# A nanobody against KhpA, substitution by substitution

The target is the RNA-binding protein KhpA from Clostridia.

Target sequence: MADLNKLLTDISRSIVDDPDGVTVTEISNENGTVCFELNVSENDVGKVIGRHGRIAKAIRMVMKAAASTEGKRVSVDIR

Starting nanobody, numbered sequentially rather than by an antibody scheme: DVQLVESGGGLVQPGGSLRLSCAASESYISGYVMAWYRQGPGEQRELVAVILPSGRAVYADSVKGRFTISRDNAKNMVYLLMSNLRPEDTAVYYCNRFERGPWGQGTQVTVSS

Predicted complex (target, then binder):
């Protein structure tokens, strides 16, 4: 469902200083696992990862919970 | 500076219910993803629920089916309805714009027999 792409996009835009620099690309969807690549502006990478990776962990937890509703697993690669 | 205030906490028995409120300015909530977090004694703050501007909600596995996050955009409010409360839900609950901005003082929820 396209809702996972929109969910990751919407969350990421709420975190960064340059929302227009956020892109989410589905790079694979095989064997019940959907893999996304999250791209943000160079100055926003630290904001998406957060101190000790806490924001990245929170993003992945949200995506995992949303994907499990559809019986899927999800992976997020932050670039 | 701080643009949100959490309230609604209290002491409740296991199995009970509480409704938490987050009041904030329009400029802080409108158009943004909002979330509730909690922090128990000696624990790290953890994400509990997320709500999108559209009203779509996502929940941590530990609270699915028991908690409901909602928003009232006209009143600039975000809510967390907690049902079937357990002792492990005891924590200070915080409302925040998904890890961004300063944290408020939170509202204490205590679930004890």
């Amino acid at each position: 469902m396209a809702d996972l792409n929109k969910l990751l996009t919407d969350i990421s835009r709420s975190i960064v200083d340059d929302p227009d620099g956020v892109t989410v690309t589905e790079i694979s969807n095989e064997n019940g696992t959907v893999c996304f690549e999250l791209n943000v502006s160079e100055n926003d990478v630290g904001k998406v990862i957060g101190r000790h990776g806490r924001i990245a962990k929170a993003i992945r937890m949200v995506m995992k919970a949303a994907a499990s509703t559809e019986g899927k697993r999800v992976s997020v690669d932050i670039r | 500076d701080v643009q949100l205030v959490e309230s609604g906490g209290g002491l409740v028995q296991p199995g009970g219910s509480l409704r938490l409120s987050c009041a904030a300015s329009e400029s802080y909530i409108s158009g943004y993803v909002m979330a509730w977090y909690r922090q128990g004694p000696g624990e790290q703050r953890e994400l509990v629920a997320v709500i999108l501007p559209s009203g779509r909600a996502v929940y941590a596995d530990s609270v699915k089916g028991r908690f409901t996050i909602s928003r009232d955009n006209a009143k600039n409010m975000v809510y967390l309805l907690m049902s079937n409360l357990r002792p492990e839900d005891t924590a200070v609950y915080y409302c925040n714009r998904f890890e961004r901005g300063p944290w408020g003082q939170g509202t204490q929820v205590t679930v004890s027999s």

Nothing here has been assayed; the structures and all effects on binding are a model's predictions.

## Round 1: L52->M and F98->I

The binder's L52, in CDR2, rests against target L7 and D10, while its F98, in CDR3, sits among target I11, I15, A58, I59 and V62. Following L52->M and F98->I, the nanobody is predicted to bind far more weakly.

The model finds no reliable placement for this variant, so there are no new contacts to read. Removing an aromatic ring from such a hydrophobic patch is a plausible cause, though the methionine may share the blame. The starting sequence remains the working design.

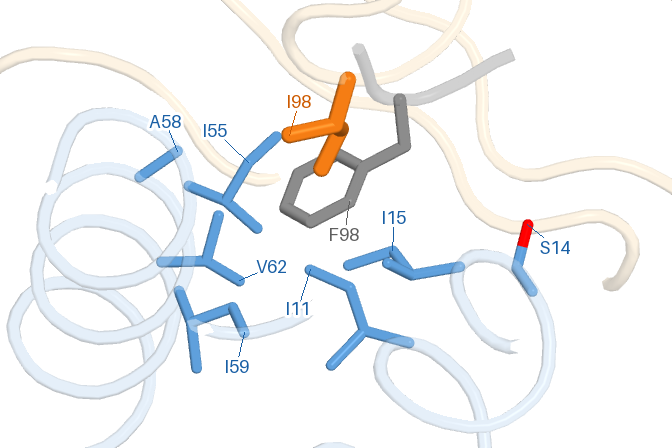
F98->I is shown with the old side chain in gray, the new one in orange, and target residues including I11, I15, I59 and V62 in blue. These views use one predicted model apiece and draw its polar contacts as dashes; the text follows the consensus of the predictions, so the two can differ.

## Round 2: A57->K

The binder's A57, in CDR2, has no lasting contact with KhpA. With A57->K, binding rises, per the model, and the substitution enters the working design.

The lysine makes no lasting contact either, so the contacts do not explain the gain.

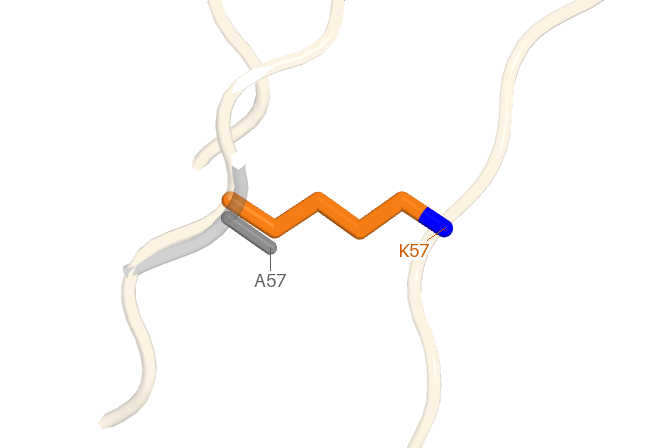
A57->K is shown, with no target residue near enough to draw.

## Round 3: G31->N and V33->F

In CDR1, G31 does not engage the target, and V33 only grazes target I11 and S14. When G31->N and V33->F are applied, binding is expected to weaken sharply, and neither is kept.

N31 stays uninvolved, while F33 presses against target D10, I11 and S14. Binder L47 picks up target M61, but CDR2 suffers: V50, L52 and V58 lose target V62, I11 and L7, respectively. The bulky ring may be levering that loop away.

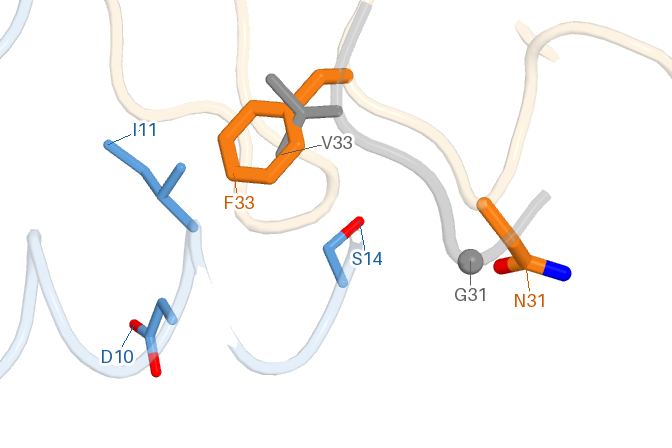
V33->F and G31->N are shown with target D10, I11 and S14.

## Round 4: R56->T and R100->G

R56, in CDR2, hydrogen-bonds to the backbone of target D3 and lies against L7. R100, in CDR3, hydrogen-bonds to the backbone of target I15 and leans on I15 and I55. As for R56->T with R100->G, predicted binding is about that of the working design, which stays as it is.

T56 just brushes target L7, and G100 keeps no stable contact. Binder L52 gains target D10, while binder V50 loses target V62. Neither arginine appears indispensable, although one substitution could be offsetting the other.

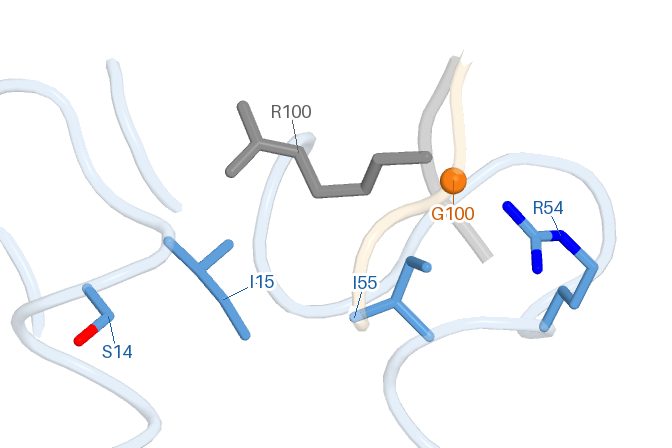
R100->G is shown with target S14, I15, R54 and I55.

## Round 5: Y32->K and Y59->H

Both binder tyrosines are peripheral: Y32 in CDR1 skims target S14, and Y59 in CDR2 skims target A65. Following Y32->K and Y59->H, the nanobody is predicted to bind more strongly, and both are carried forward.

K32 has no regular partner on the target, and H59 keeps the same faint contact with A65. Nothing in these contacts accounts for the improvement or tells us which substitution supplies it.

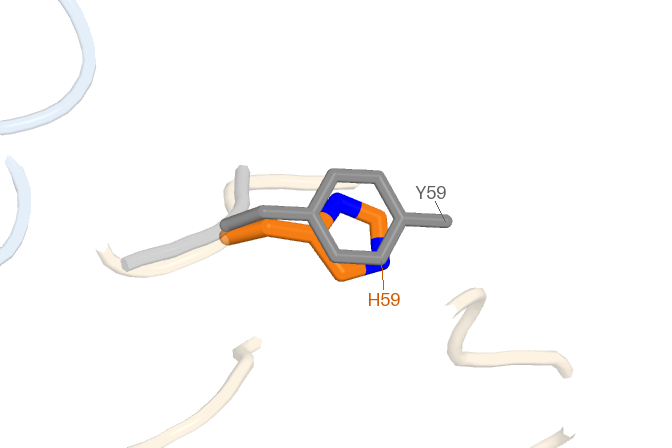
Y59->H is shown, with no target residue within drawing distance.

## Round 6: R56->T and V58->L

In CDR2, R56 holds target D3 and L7, while V58 nestles among target L7, V62, A65 and A66. With R56->T and V58->L, modelled binding drops steeply, and the pair is discarded.

T56 disengages, and L58 keeps its other partners but loses target A65. Over in CDR3, E99 comes off target I55 and R100 stops packing against target I15. Since threonine is tolerated in round 4, the longer leucine may be shifting the binder, but the backgrounds differ and it is not tested alone.

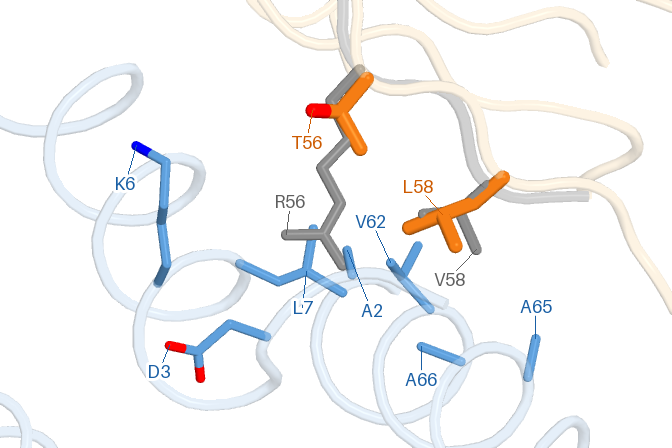
V58->L and R56->T are shown with target D3, L7, V62, A65 and A66.

## Round 7: R56->L

Here the binder's R56, with its hydrogen bond to the target's D3 backbone and its packing against L7, changes alone. When R56->L is applied, binding should weaken greatly, according to the model, so the arginine stays.

Leucine's side chain cannot donate a hydrogen bond, and it hardly reaches target L7. Losing the bond is unlikely to be the whole story, because round 4 loses it too. This site may also accommodate a polar side chain better than a greasy one.

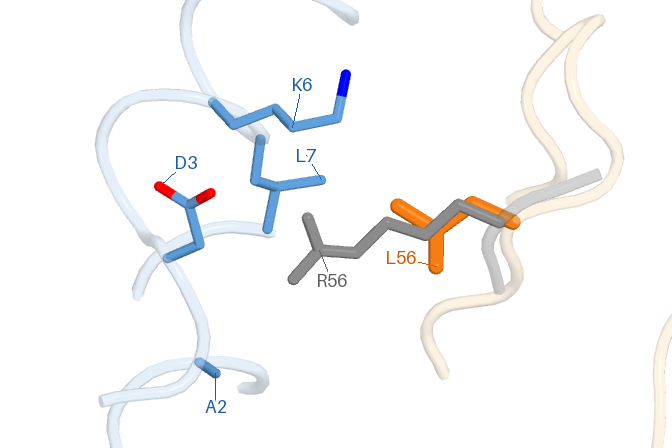
R56->L is shown with target A2, D3, K6 and L7.

## Round 8: V33->I and F98->I

The binder's V33 lightly touches target I11 and S14, and its F98 is seated against target I11, A58, I59 and V62. For V33->I with F98->I, the prediction is much looser binding, and the working design is unchanged.

I33 sits more firmly on target I11 and S14, but I98 manages only glancing contact with target I55 and A58. Binder R100 also loses its packing against target I15 and I55. Isoleucine is probably too short to replace the ring, though a cost at position 33 cannot be excluded.

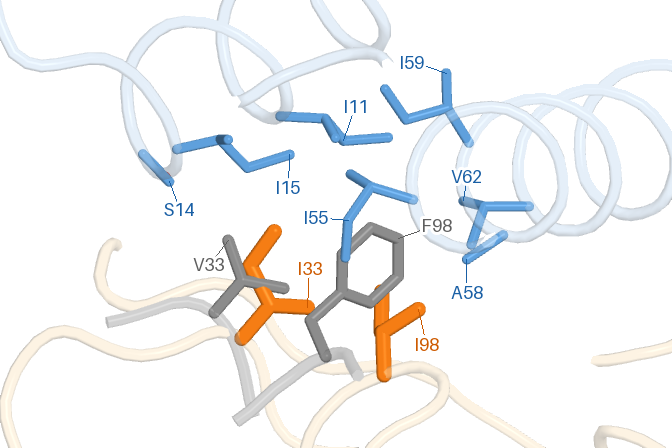
F98->I and V33->I are shown with target I11, S14, I55, A58 and V62.

## Round 9: M34->L and R100->Q

M34, in CDR1, makes no sustained contact with KhpA, while binder R100 lies against target I15 and I55. Following M34->L and R100->Q, computed binding is stronger, and both join the working design.

L34 remains out of the interface. Q100 keeps target I15, and the neighbouring binder E99 gains a salt bridge to target R54. Removing a positive charge beside the glutamate may free it to pair with the target, although L34 could contribute indirectly.

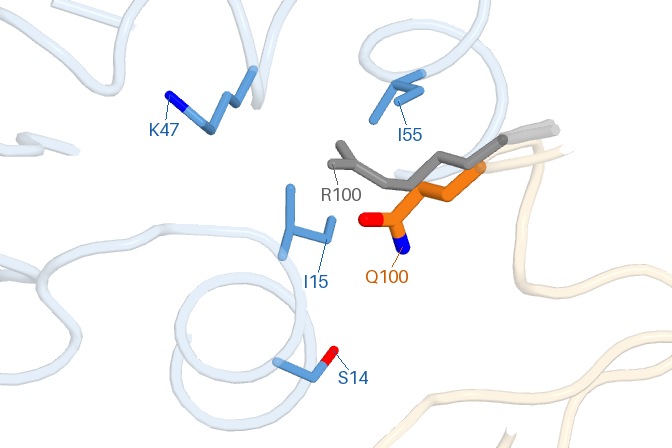
R100->Q is shown with target S14, I15, K47 and I55.

## Round 10: V33->A and F98->Y

Binder V33 still grazes target I11 and S14, and binder F98 covers target I11, I15, A58, I59 and V62. With V33->A and F98->Y, binding falls a long way, per the model, and both are dropped.

No dependable bound arrangement emerges. Tyrosine would bring a hydroxyl among side chains that cannot hydrogen-bond to it, which may be costly, but its effect cannot be separated from the alanine's.

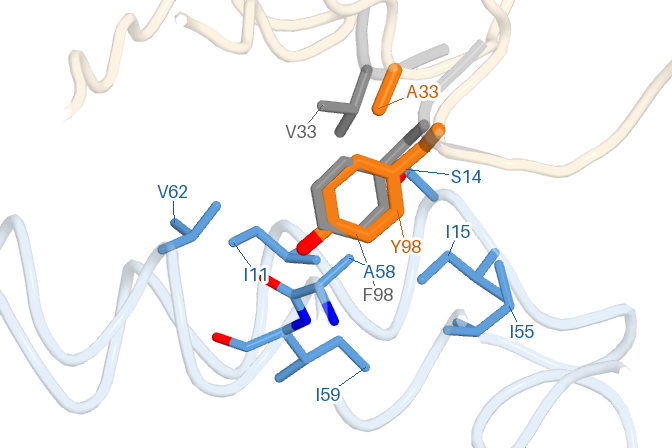
F98->Y and V33->A are shown with target I11, S14, I15, I59 and V62.

## Round 11: V58->I and E99->D

The binder's V58 contacts target L7, V62, A65 and A66, and its E99 pairs with target R54 while resting on I55. When V58->I and E99->D are applied, binding is expected to persist about unchanged, and neither is adopted.

I58 retains only target L7 and V62, and D99 keeps the salt bridge without I55. Binder F98 trades target I15 for I55, binder L47 reaches target A58, and binder Q100 hydrogen-bonds to the target's I15 backbone. The gains and losses may roughly cancel.

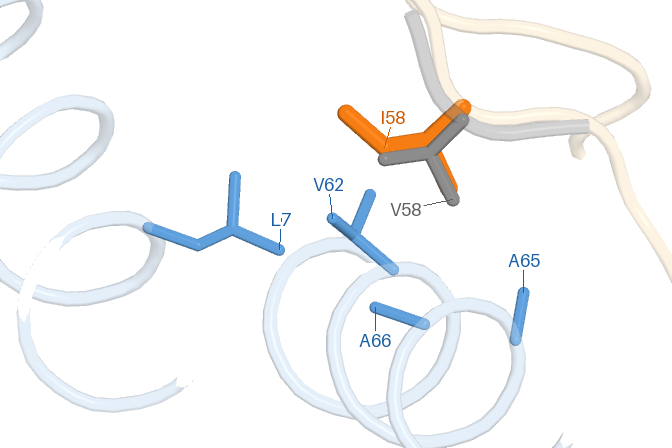
V58->I is shown with target L7, V62, A65 and A66.

## Round 12: E99->Y

The binder's E99 offers its charge to target R54 and its aliphatic stem to I55. As for E99->Y, the nanobody is predicted to bind far more loosely, so the glutamate is retained.

The tyrosine spreads over target R54, I55 and A58 but forms no salt bridge. Binder L47 gains target M61, while binder V58 slips off target A65 and A66. Extra packing here seems a poor exchange for the charge pair.

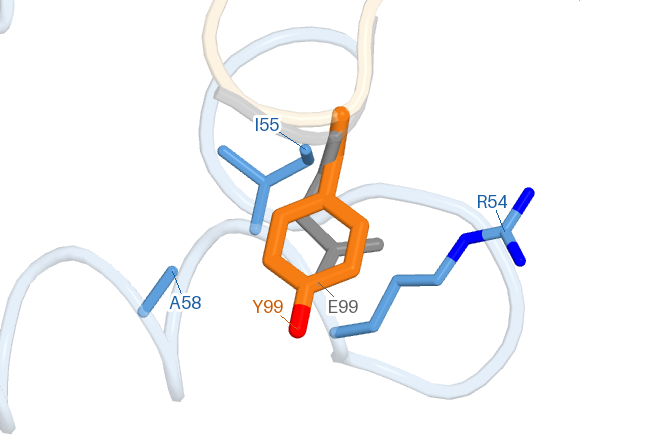
E99->Y is shown with target R54, I55 and A58.

## Round 13: R56->L and F98->W

Binder R56 engages target D3 and L7, and binder F98 occupies the hydrophobic patch around target I11 and I59. Following R56->L and F98->W, predicted binding is much weaker, and the pair is set aside.

W98 keeps the phenylalanine's partners, and L56 meets target L7 without the D3 bond. Binder L47 gains target A58 and M61, but binder V58 loses target L7 and A66, and framework D61 loses its hydrogen bond to target S68. R56->L is already very damaging alone, so we learn little about tryptophan.

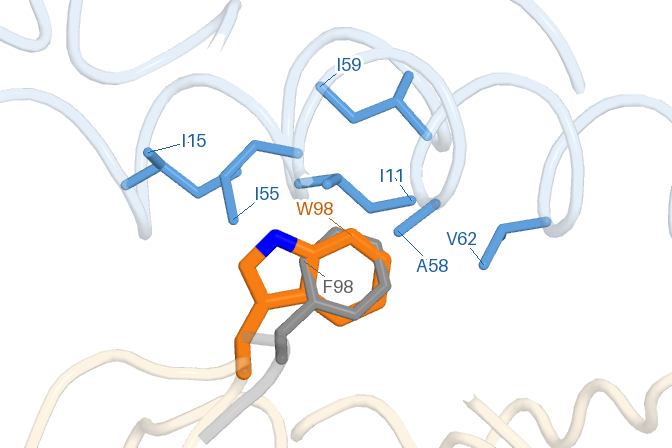
F98->W is shown with target I11, I15, A58, I59 and V62.

## Round 14: V33->I and E99->Y

Binder V33 is just within reach of target I11 and S14, while binder E99 holds target R54 and I55. With V33->I and E99->Y, computed binding drops heavily, and neither goes forward.

I33 settles against target I11 and S14, Y99 contacts only target A58, and binder Q100 loses target I15. As in round 12, the missing salt bridge is a likely cause, and closer packing at position 33 does not rescue it.

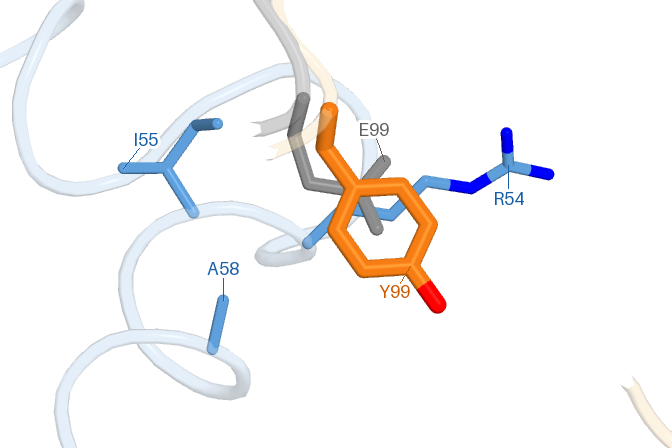
E99->Y is shown beside target R54, I55 and A58.

## Round 15: E99->D

This substitution shortens the binder's E99, the partner of target R54 and I55, by one methylene. When E99->D is applied, binding should stay about the same, according to the model. The working design keeps glutamate.

Aspartate preserves the salt bridge but gives up target I55, and binder D61 loses its bond to target S68. Set beside the tyrosine result, this suggests that charge matters more than packing at position 99.

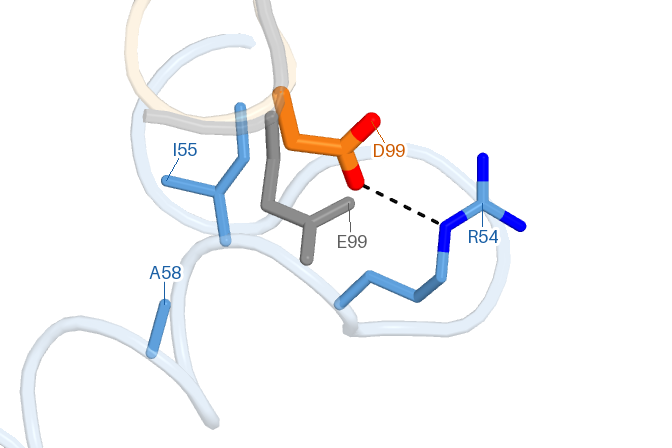
E99->D is shown with target R54, I55 and A58.

## Round 16: L52->Y and Q100->F

The binder's L52 lies against target L7 and I11, and its Q100 against target I15. For L52->Y with Q100->F, the model predicts far looser binding, and both are rejected.

The complex is too uncertain for its contacts to be interpreted. Either ring could crowd the helical surface of the target, and this round cannot distinguish them.

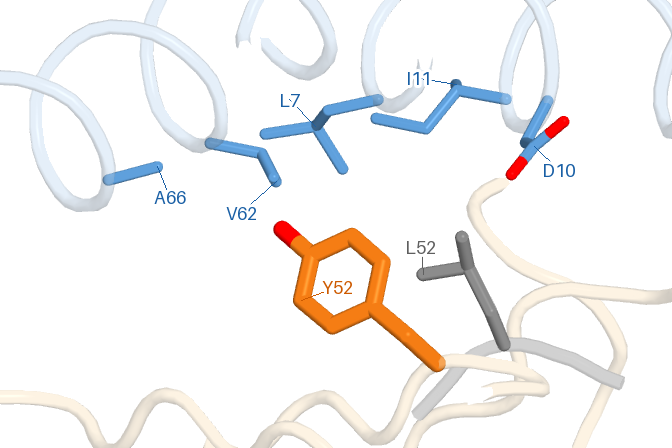
L52->Y is shown with target L7, D10, I11, V62 and A66.

## Round 17: L52->A and E99->F

Binder L52 covers target L7 and I11, and binder E99 bridges to target R54 alongside I55. Following L52->A and E99->F, the nanobody is expected to bind much more weakly, leaving the working design as it is.

A52 scarcely reaches target L7 and D10, and F99 lies on target I55 and A58 with no salt bridge. Binder V33 gains packing with target D10 and S14 and a backbone hydrogen bond to S14, but binder R56, D61 and K64 lose their bonds to target D3, S68 and A65. Both the lost charge and the lost hydrophobic bulk could contribute.

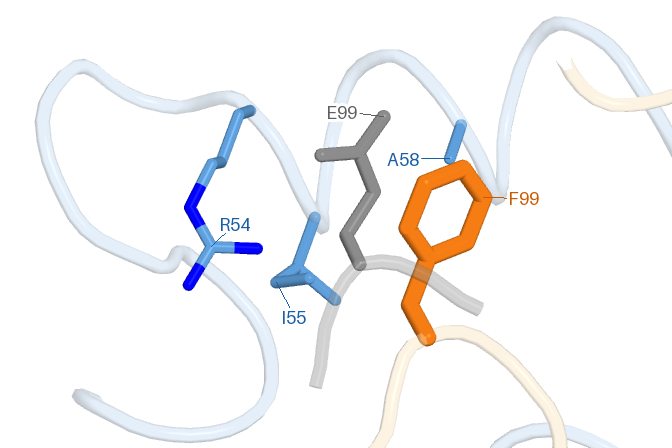
E99->F is shown with target R54, I55 and A58.

## Round 18: V50->F and L52->V

In CDR2, V50 rests on target V62 and L52 on target L7 and I11. With V50->F and L52->V, binding drops sharply, per the model, and neither is kept.

F50 spans target I11 and V62, and binder L47 also reaches V62. However, V52 only brushes the leucine's partners, and binder E99 loses its salt bridge to target R54. Redistributing bulk within CDR2 may disturb how the whole nanobody sits.

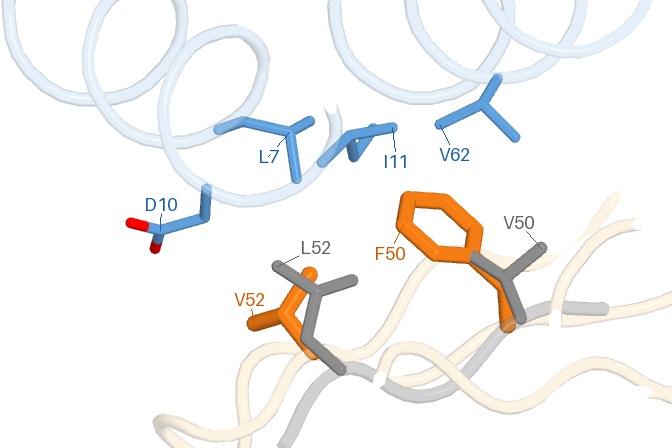
V50->F and L52->V are shown with target L7, D10, I11 and V62.

## The resulting design: Y32->K, M34->L, A57->K, Y59->H and R100->Q

The best design is the one reached in round 9. It is predicted to bind far better than the start, and its modelled interface is well defined.

Final sequence: DVQLVESGGGLVQPGGSLRLSCAASESYISGKVLAWYRQGPGEQRELVAVILPSGRKVHADSVKGRFTISRDNAKNMVYLLMSNLRPEDTAVYYCNRFEQGPWGQGTQVTVSS

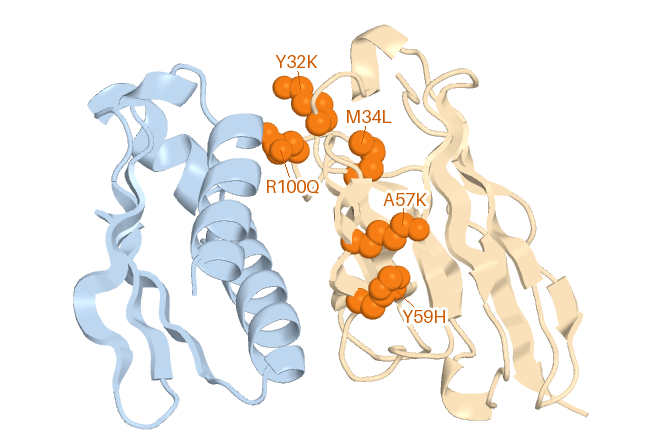
The whole final complex is shown with KhpA in pale blue, the nanobody in pale orange, and the side chains that differ from the start as orange spheres.

## What KhpA wants from a binder

The predictions favor closely fitted hydrophobic side chains against the target's helices. Binder F98 covers target I11, I15, A58, I59 and V62, while binder V50, L52 and V58 together cover target L7, I11, V62, A65 and A66. Phenylalanine at 98 and modest aliphatic residues at these CDR2 sites are the safest choices. Every round altering binder position 33, 50, 52 or 98 fares far worse, although each involves paired substitutions.

Around that core, the predictions favor polar residues on the binder: an acid at 99 for target R54, arginine over leucine at 56 near target D3, and framework D61 and K64 hydrogen-bonding to target S68, A65 and T69. Position 100 does not need a positive charge, and glutamine serves well there.

The changes to avoid are aromatic rings in place of the acid at 99 and, more tentatively, added bulk at 33 or 50 or a resized side chain at 52 or 98. The predicted gains all come from positions at the edge of the interface or outside it, with the hydrophobic core left intact.